The binder covers the N-terminal β-strand of its target and one side of a neighbouring helix, a surface where exposed backbone lies among aromatic, polar and positively charged side chains. The target is an HPr family phosphocarrier protein from Eubacteriales, and the binder is a nanobody that reaches it with CDR2 and CDR3.

Target sequence: MRQFSYKVNDKLGIHARPANALAKMAKKYECRIELKKGNEGVDMKKMMAMMKLNIHCGEAVQVVLEGADEDKAYSEVSEYFQNNI

Starting nanobody: QVQLQESGGGLVQAGGSLRLSCAASGHTSSIKDIGWFRQAPGKEREFVGAIQLRRDLISYADSVKDRFTISRDNAKNTVYLEMNNLKPEDTAVYYCAAETDSDLITYDASEYQYWGQGTQVTVSS

The two are predicted to dock like this:
């Protein structure tokens, strides 16, 4: 299992554009990828589920990755967060 | 280079409290987060909690998040781990570590470049 926490920097939060990019990215991997806000977690492979979390600028989120390809997914997803979110 | 020194460890009875300090020196402006890890005999080093210094993001391991508090004193370049309601399973060597490369809190010891010497915490029943 891999995980990281991140404080959202983008002024628009996790809106439709990054949510779509994350969902497409996550679908490349077999592992489970969960995006969490507080106690509420959703499948990152589901764009609309992420949109329903309403993640705004300045909010803390956690990403949890678990599966055979978790290390590769961690590298790509965490890089995307640092550069785009 | 960054140097880290833990202090504040000791022997305490179950239910007691301790406060650990992590004093940073050297190129402290390069530090992005300070993490706390612990290692019990015969076990791997495990994540306890961390503070991302620029963004004031604090995260804890689930096993400690209701009992442990991380804080900082910028004037002293010091991060604290306040441990309350200690249990025998908290017995370990506690390390602070510094990470200089990412804007994340990572939970993996391998992502931390600088380490203190460790301080022993022993919780008796």
């Amino acid at each position: 299992m891999r995980q990281f926490s991140y404080k959202v920097n983008d002024k628009l939060g996790i809106h439709a554009r990054p949510a779509n990019a994350l969902a497409k990215m996550a679908k490349k991997y077999e592992c489970r990828i969960e995006l969490k806000k507080g106690n509420e977690g959703v499948d990152m492979k589901k764009m609309m589920a992420m949109m329903k979390l309403n993640i705004h600028c300045g909010e803390a989120v956690q990403v949890v990755l678990e599966g055979a390809d978790e290390d590769k997914a961690y590298s790509e997803v965490s890089e995307y967060f640092q550069n785009n979110i | 280079q960054v140097q880290l020194q833990e202090s504040g460890g000791g022997l305490v009875q179950a239910g007691g409290s301790l406060r650990l300090s992590c004093a940073a020196s050297g190129h402290t402006s390069s530090i992005k987060d300070i993490g706390w890890f612990r290692q019990a005999p015969g076990k791997e080093r495990e994540f306890v909690g961390a503070i991302q210094l620029r963004r004031d993001l604090i995260s804890y391991a689930d096993s400690v998040k209701d009992r442990f508090t991380i804080s900082r004193d910028n004037a002293k370049n010091t991060v604290y781990l306040e441990m309350n309601n200690l249990k025998p399973e908290d017995t370990a060597v506690y390390y602070c570590a510094a990470e200089t490369d990412s804007d994340l809190i990572t939970y993996d010891a391998s992502e931390y470049q600088y380490w203190g010497q460790g301080t022993q915490v022993t919780v008796s029943s």

All structures and outcomes here come from computation, not experiment. Residues are numbered sequentially along each chain, not by an antibody scheme. Every mutation is in the nanobody, and each design is compared with its parent, the best design up to that point.

## Design 1: L57Q

Leu57 in CDR2 rests against Ser5, Tyr6 and Lys7 of the target strand. With glutamine there, the design ranks worse and has no reliable binding geometry. A polar amide probably covers this stretch less well than a hydrocarbon.

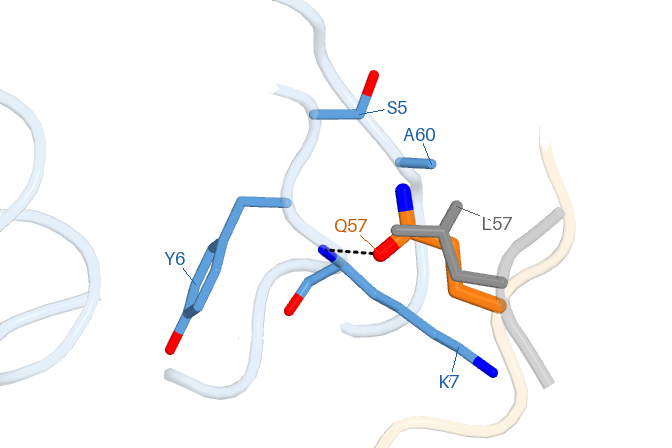
L57Q near Ser5, Tyr6 and Lys7, with the old side chain gray, the new one orange and target residues blue. Throughout, dashed lines are the polar contacts of just the one model drawn; a bond that most other predictions lack is treated as absent in the text.

## Design 2: L104V and T106S

In CDR3, Leu104 contacts the target's Phe4, Ser78 and Gln82, while Thr106 grazes its Gln3 and Tyr74. The predicted effect is strongly negative, and the complex becomes uncertain. Both side chains shrink, which may loosen the fit, but their effects cannot be separated here.

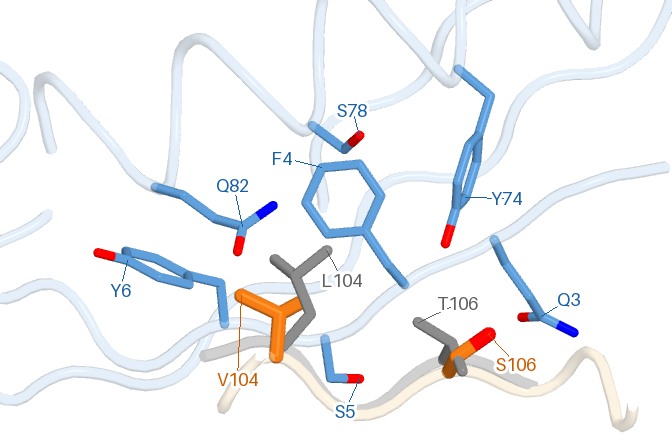
L104V and T106S, overlaid on the parent's pose, near Phe4, Tyr74 and Gln82.

## Design 3: Y107F

The nanobody's Tyr107 lies against the target's Gln3 and Phe4 and hydrogen-bonds to its Ser5. Phenylalanine ranks far worse, with no dependable placement. Only the hydroxyl is removed, suggesting that a polar group on this ring matters.

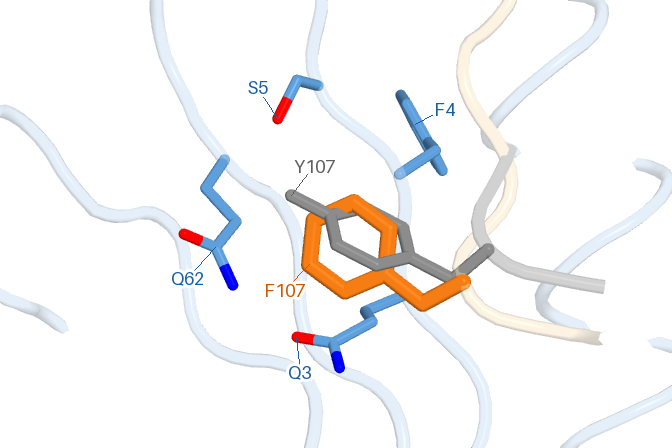
Y107F beside Gln3, Phe4 and Ser5.

## Design 4: R55Y and Y107H

Arg55 in CDR2 packs against and hydrogen-bonds with the target's Lys7, and Tyr107 bonds to its Ser5. Together the mutations have a large negative predicted effect, leaving the orientation unresolved. Histidine may be too short, or tyrosine too rigid to replace arginine.

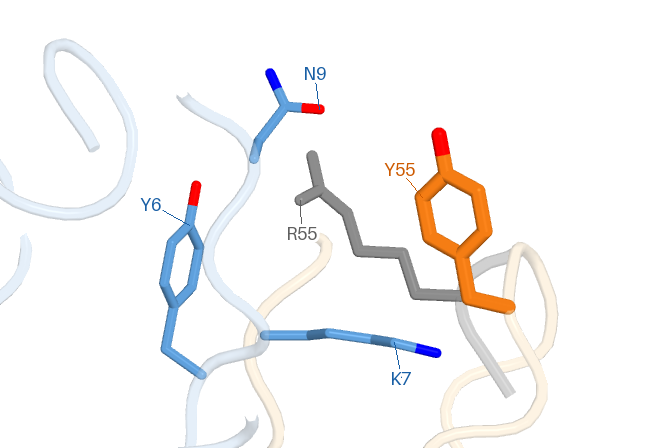
R55Y, overlaid on the parent's pose, near Tyr6, Lys7 and Asn9.

## Design 5: D108Y

Asp108 in CDR3 forms a salt bridge with the target's Arg2. The tyrosine design ranks far worse and cannot be placed with confidence. Trading a complementary charge for a bulky, neutral ring is the likely cause.

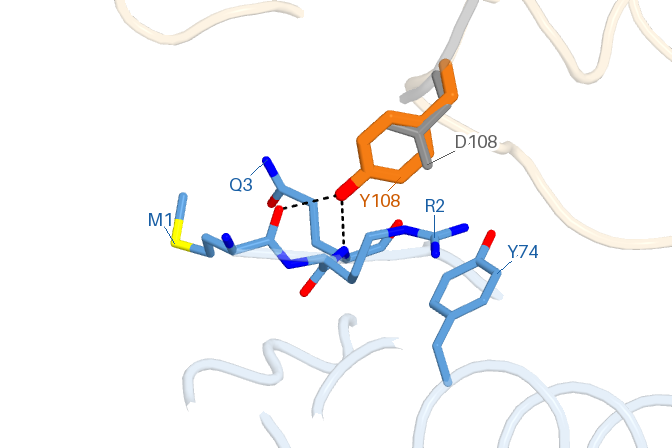
D108Y beside Met1, Arg2 and Gln3.

## Design 6: Y107S and D108F

Tyr107 and Asp108 together engage the target strand from Arg2 to Ser5. Here the predicted effect is strongly negative, and no convincing complex emerges. Serine gives up the ring and phenylalanine the charge, and either loss might suffice.

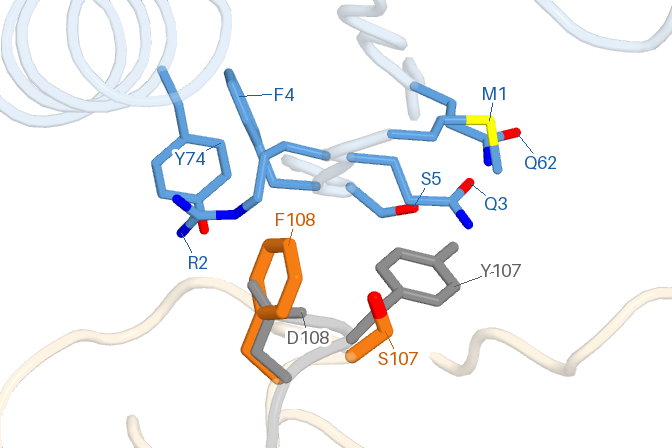
Y107S and D108F, overlaid on the parent's pose, near Arg2, Gln3, Phe4 and Ser5.

## Design 7: D56E and D103Y

Asp56 only brushes the target's Lys7, and Asp103 hydrogen-bonds through its backbone to Gln82 on the target helix. The design ranks better and becomes the parent. Glu56 remains peripheral and Tyr103 keeps the backbone bond, so these contacts do not explain the gain.

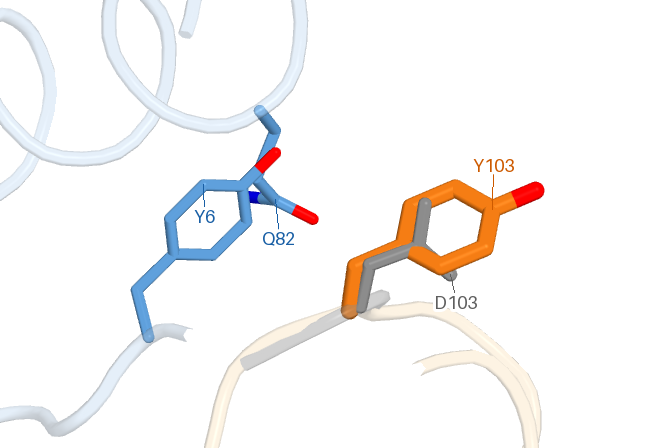
D103Y near Tyr6 and Gln82.

## Design 8: R55K and L104V

In this parent, Arg55 hydrogen-bonds to the target's Tyr6 and Lys7 and packs against Lys7 and Asn9. Leu104 touches the target's Phe4, Tyr6 and Gln82. The predicted effect is negative.

Lys55 keeps the hydrogen bonds and adds one to the Lys7 backbone, but no longer reaches Asn9. Val104 retains leucine's partners. Elsewhere, the nanobody gains bonds to Ser5 and Tyr74 and packing on Arg2, while Tyr107 stops packing on Ser5. The smaller side chains may fit less snugly despite these additions.

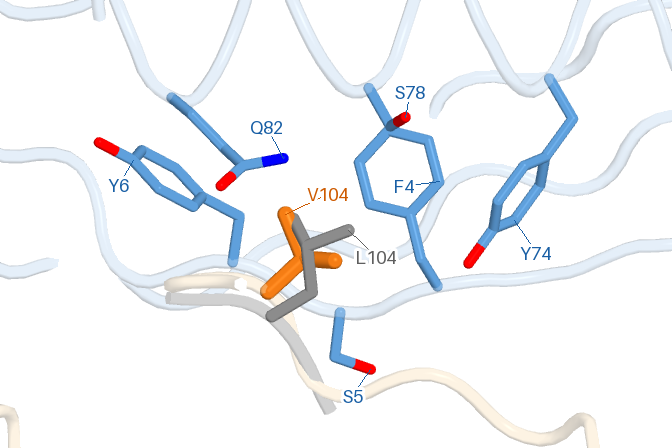
L104V among Phe4, Tyr6 and Gln82.

## Design 9: R55K and L104F

Again the mutations replace Arg55, beside the target's Tyr6, Lys7 and Asn9, and Leu104, between its strand and helix. This pair ranks far worse, with no well-defined pose. It differs from design 8 only at position 104, so phenylalanine is probably too bulky there.

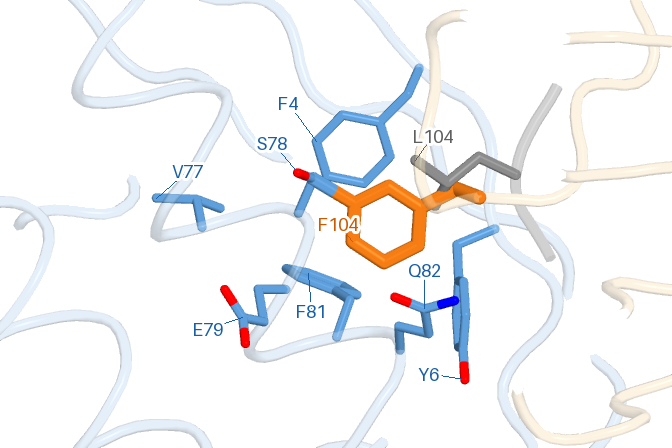
L104F near Phe4, Tyr6, Ser78 and Gln82.

## Design 10: L104V

Now Leu104 changes alone, at its site against the target's Phe4, Tyr6 and Gln82. The predicted effect is strongly negative, and the placement is unreliable. Short, β-branched valine probably fills the space poorly. Why adding R55K softens the loss in design 8 is unclear.

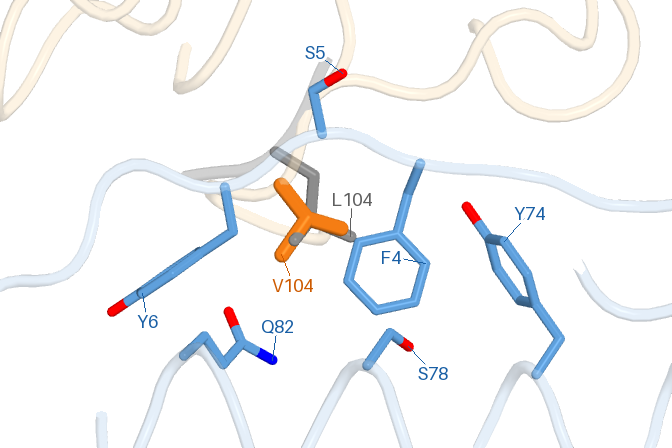
L104V between Phe4, Tyr6, Ser78 and Gln82.

## Design 11: T106S

Thr106 makes only glancing contact with the target's Gln3, Phe4 and Tyr74. Serine ranks better and is carried forward. It hydrogen-bonds to Tyr74, perhaps because the hydroxyl turns more freely without threonine's methyl group.

The nanobody's Arg55 and Ser59 also gain bonds to the strand, Leu104 exchanges contact with Tyr6 for Ser78, and Tyr107 loses its packing on Ser5. In hindsight, valine is the likelier liability in design 2.

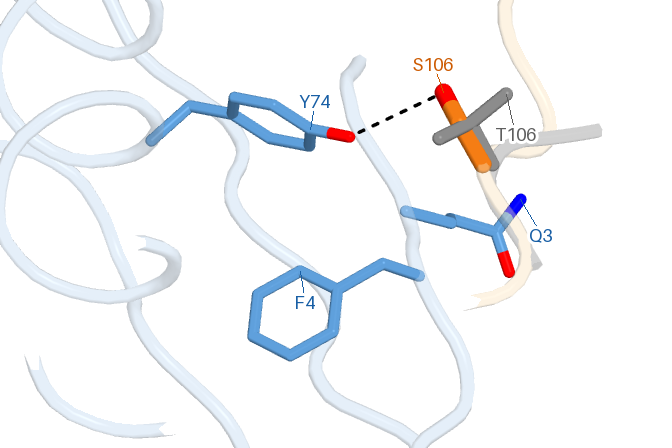
T106S near Gln3, Phe4 and Tyr74.

## Design 12: I105Y

Ile105 forms a backbone-to-backbone hydrogen bond with the target's Ser5, as paired β-strands do. With tyrosine, the design ranks far worse and its position is uncertain. The bond needs no particular side chain, but a large ring may crowd the target and push the backbones apart.

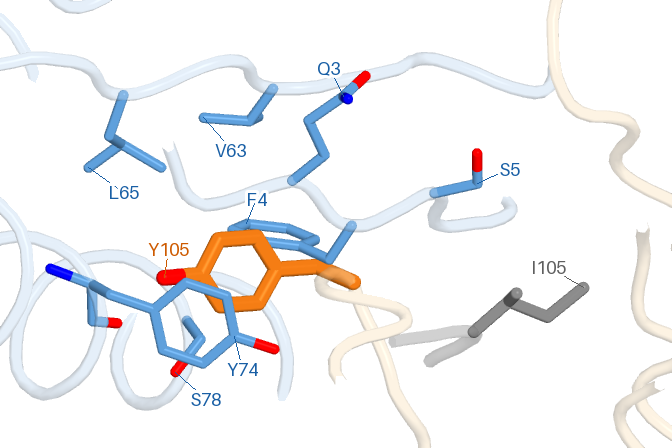
I105Y, overlaid on the parent's pose, near Phe4, Ser5 and Tyr74.

## Design 13: Q52S and Y107W

Gln52 has no persistent contact with the target. Tyr107 pairs with the backbone of the target's Gln3, packs against Gln3, Phe4 and Gln62, and bonds to Ser5. The predicted effect is positive, and both mutations enter the parent.

Trp107 preserves all these interactions, Ser52 stays out of contact, and Arg55 loses its bond to the Lys7 backbone. Indole offers a broader face while still carrying a hydrogen-bond donor, which may help, although Ser52 could contribute indirectly.

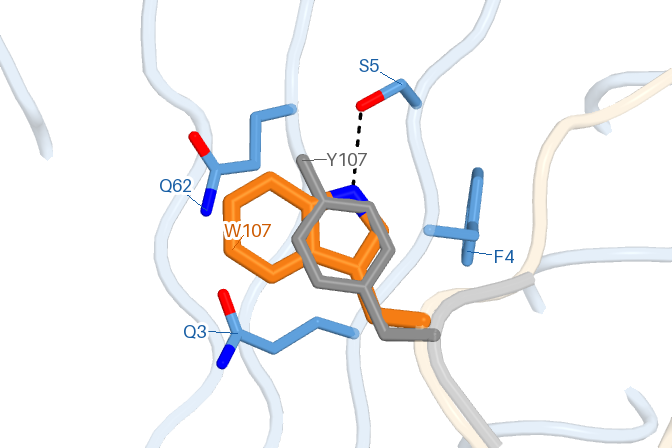
Y107W against Gln3, Phe4, Ser5 and Gln62.

## Design 14: L104E and D108E

Leu104 sits against the target's Phe4, Ser78 and Gln82, and Asp108 packs and pairs with its Arg2. The design ranks far worse, lacking a trustworthy pose. Burying a carboxylate beside Phe4 is probably costly, and the longer acid at 108 may misalign the salt bridge.

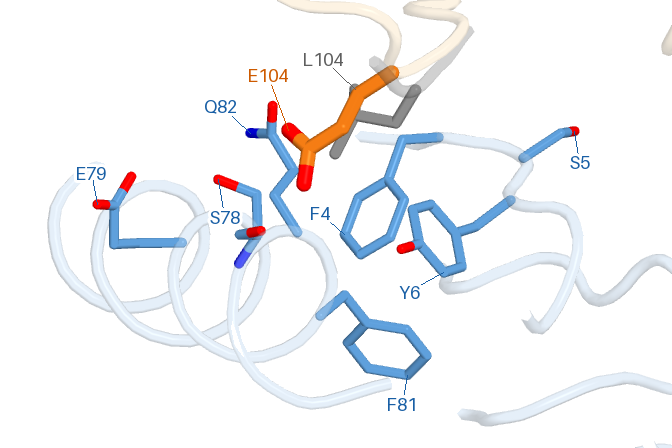
L104E, overlaid on the parent's pose, near Phe4, Ser78 and Gln82.

## Design 15: L57F and D101R

Leu57 covers the target's Ser5, Tyr6 and Lys7, whereas Asp101 scarcely meets its Gln82. This design ranks better and takes over as parent. Phe57 covers the same residues, and Arg101 stays marginal. A flat ring may lie well on the strand, but the charge reversal could also contribute.

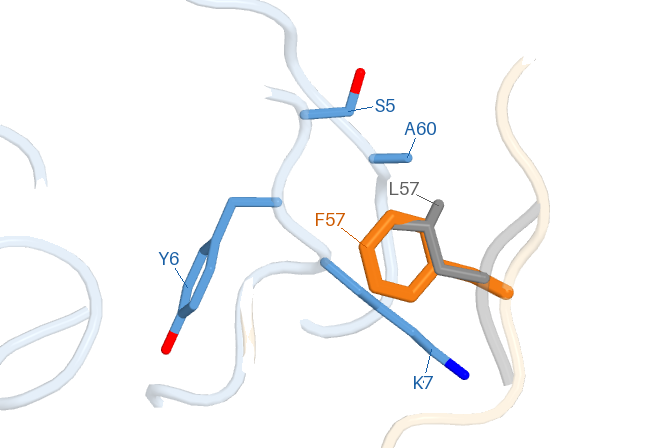
L57F over Ser5, Tyr6 and Lys7.

## Design 16: F57E and I105W

Phe57 packs along the target strand, and Ile105 pairs with its backbone at Ser5. Changing both has a large negative predicted effect and leaves the binding mode in doubt. The mutations echo designs 1 and 12, with polarity at 57 and bulk at 105, and either could be responsible.

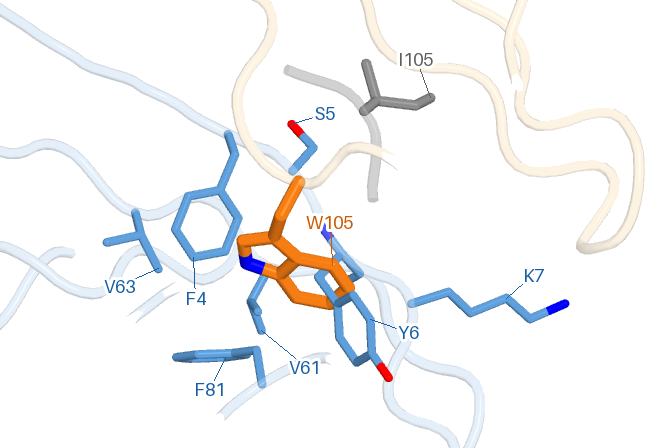
I105W, overlaid on the parent's pose, near Phe4, Ser5 and Tyr6.

## Design 17: Y103T and W107Y

Tyr103 bonds through its backbone to the target's Gln82, while Trp107 contacts its Gln3, Phe4 and Gln62 and bonds to Ser5. The result ranks worse. Thr103 adds a side-chain bond to Gln82, but Tyr107 now packs against Ser5 without bonding to it. That lost bond, or the reduced aromatic surface at either position, may outweigh the addition.

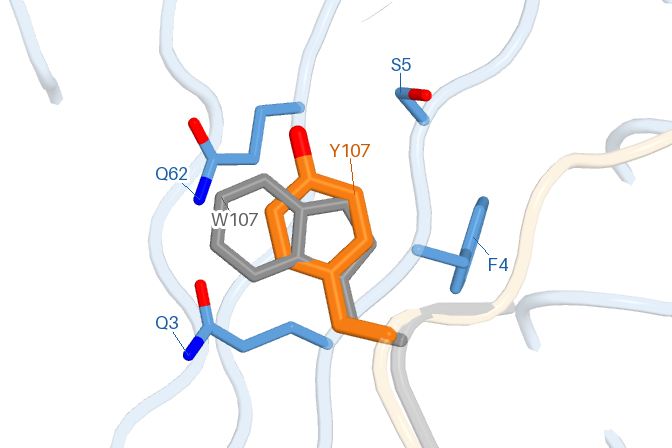
W107Y beside Gln3, Phe4, Ser5 and Gln62.

## Design 18: Y103L and D108E

Tyr103 holds the target's Gln82 by a backbone bond, and Asp108 makes the salt bridge to its Arg2. The predicted effect is strongly negative, with no reliable complex. D108E also appears in design 14, hinting that length matters as well as charge, though it is never tested alone.

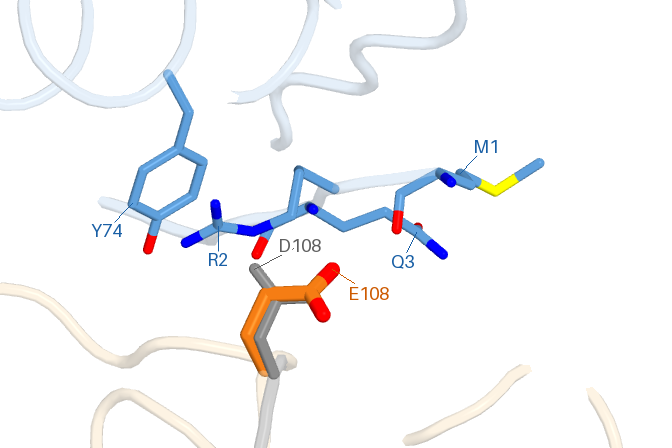
D108E, overlaid on the parent's pose, near Met1, Arg2 and Gln3.

## What the target asks of a binder

Design 15 is the best overall, combining Q52S, D56E, L57F, D101R, D103Y, T106S and Y107W. It ranks far better than the starting nanobody, and its interface is confidently modelled.

Final nanobody: QVQLQESGGGLVQAGGSLRLSCAASGHTSSIKDIGWFRQAPGKEREFVGAISLRREFISYADSVKDRFTISRDNAKNTVYLEMNNLKPEDTAVYYCAAETRSYLISWDASEYQYWGQGTQVTVSS

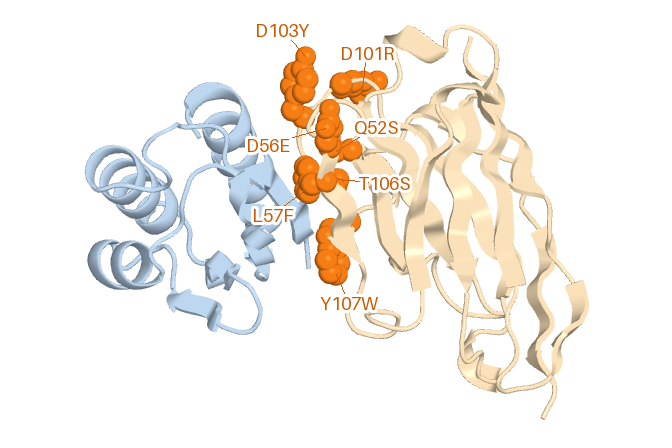
The final complex, with the target pale blue, the nanobody pale orange and mutated side chains as orange spheres.

The predictions favor a CDR3 that pairs with the target strand, through the backbones of Ile105 at Ser5 and Trp107 at Gln3. Position 107 suits a large aromatic able to hydrogen-bond to Ser5. Leucine at 104 fits between strand and helix, and serine at 106 bonds to the target's Tyr74. The acids Asp108 and Glu111 meet its Arg2, and the backbone of Tyr103 meets its Gln82.

In CDR2, the predictions favor a nonpolar side chain at 57, phenylalanine in the best design. It is flanked by Arg55, bonded to the target's Tyr6 and Lys7, and Ser59, bonded to its Ser5. The individual contributions of the mutations at 52, 56, 101 and 103 remain unresolved.

The changes to avoid, on these predictions, are polar residues at 57, smaller, bulkier or charged replacements for Leu104, large aromatics at 105, loss of the ring or its polar group at 107, and replacement of the short acid at 108.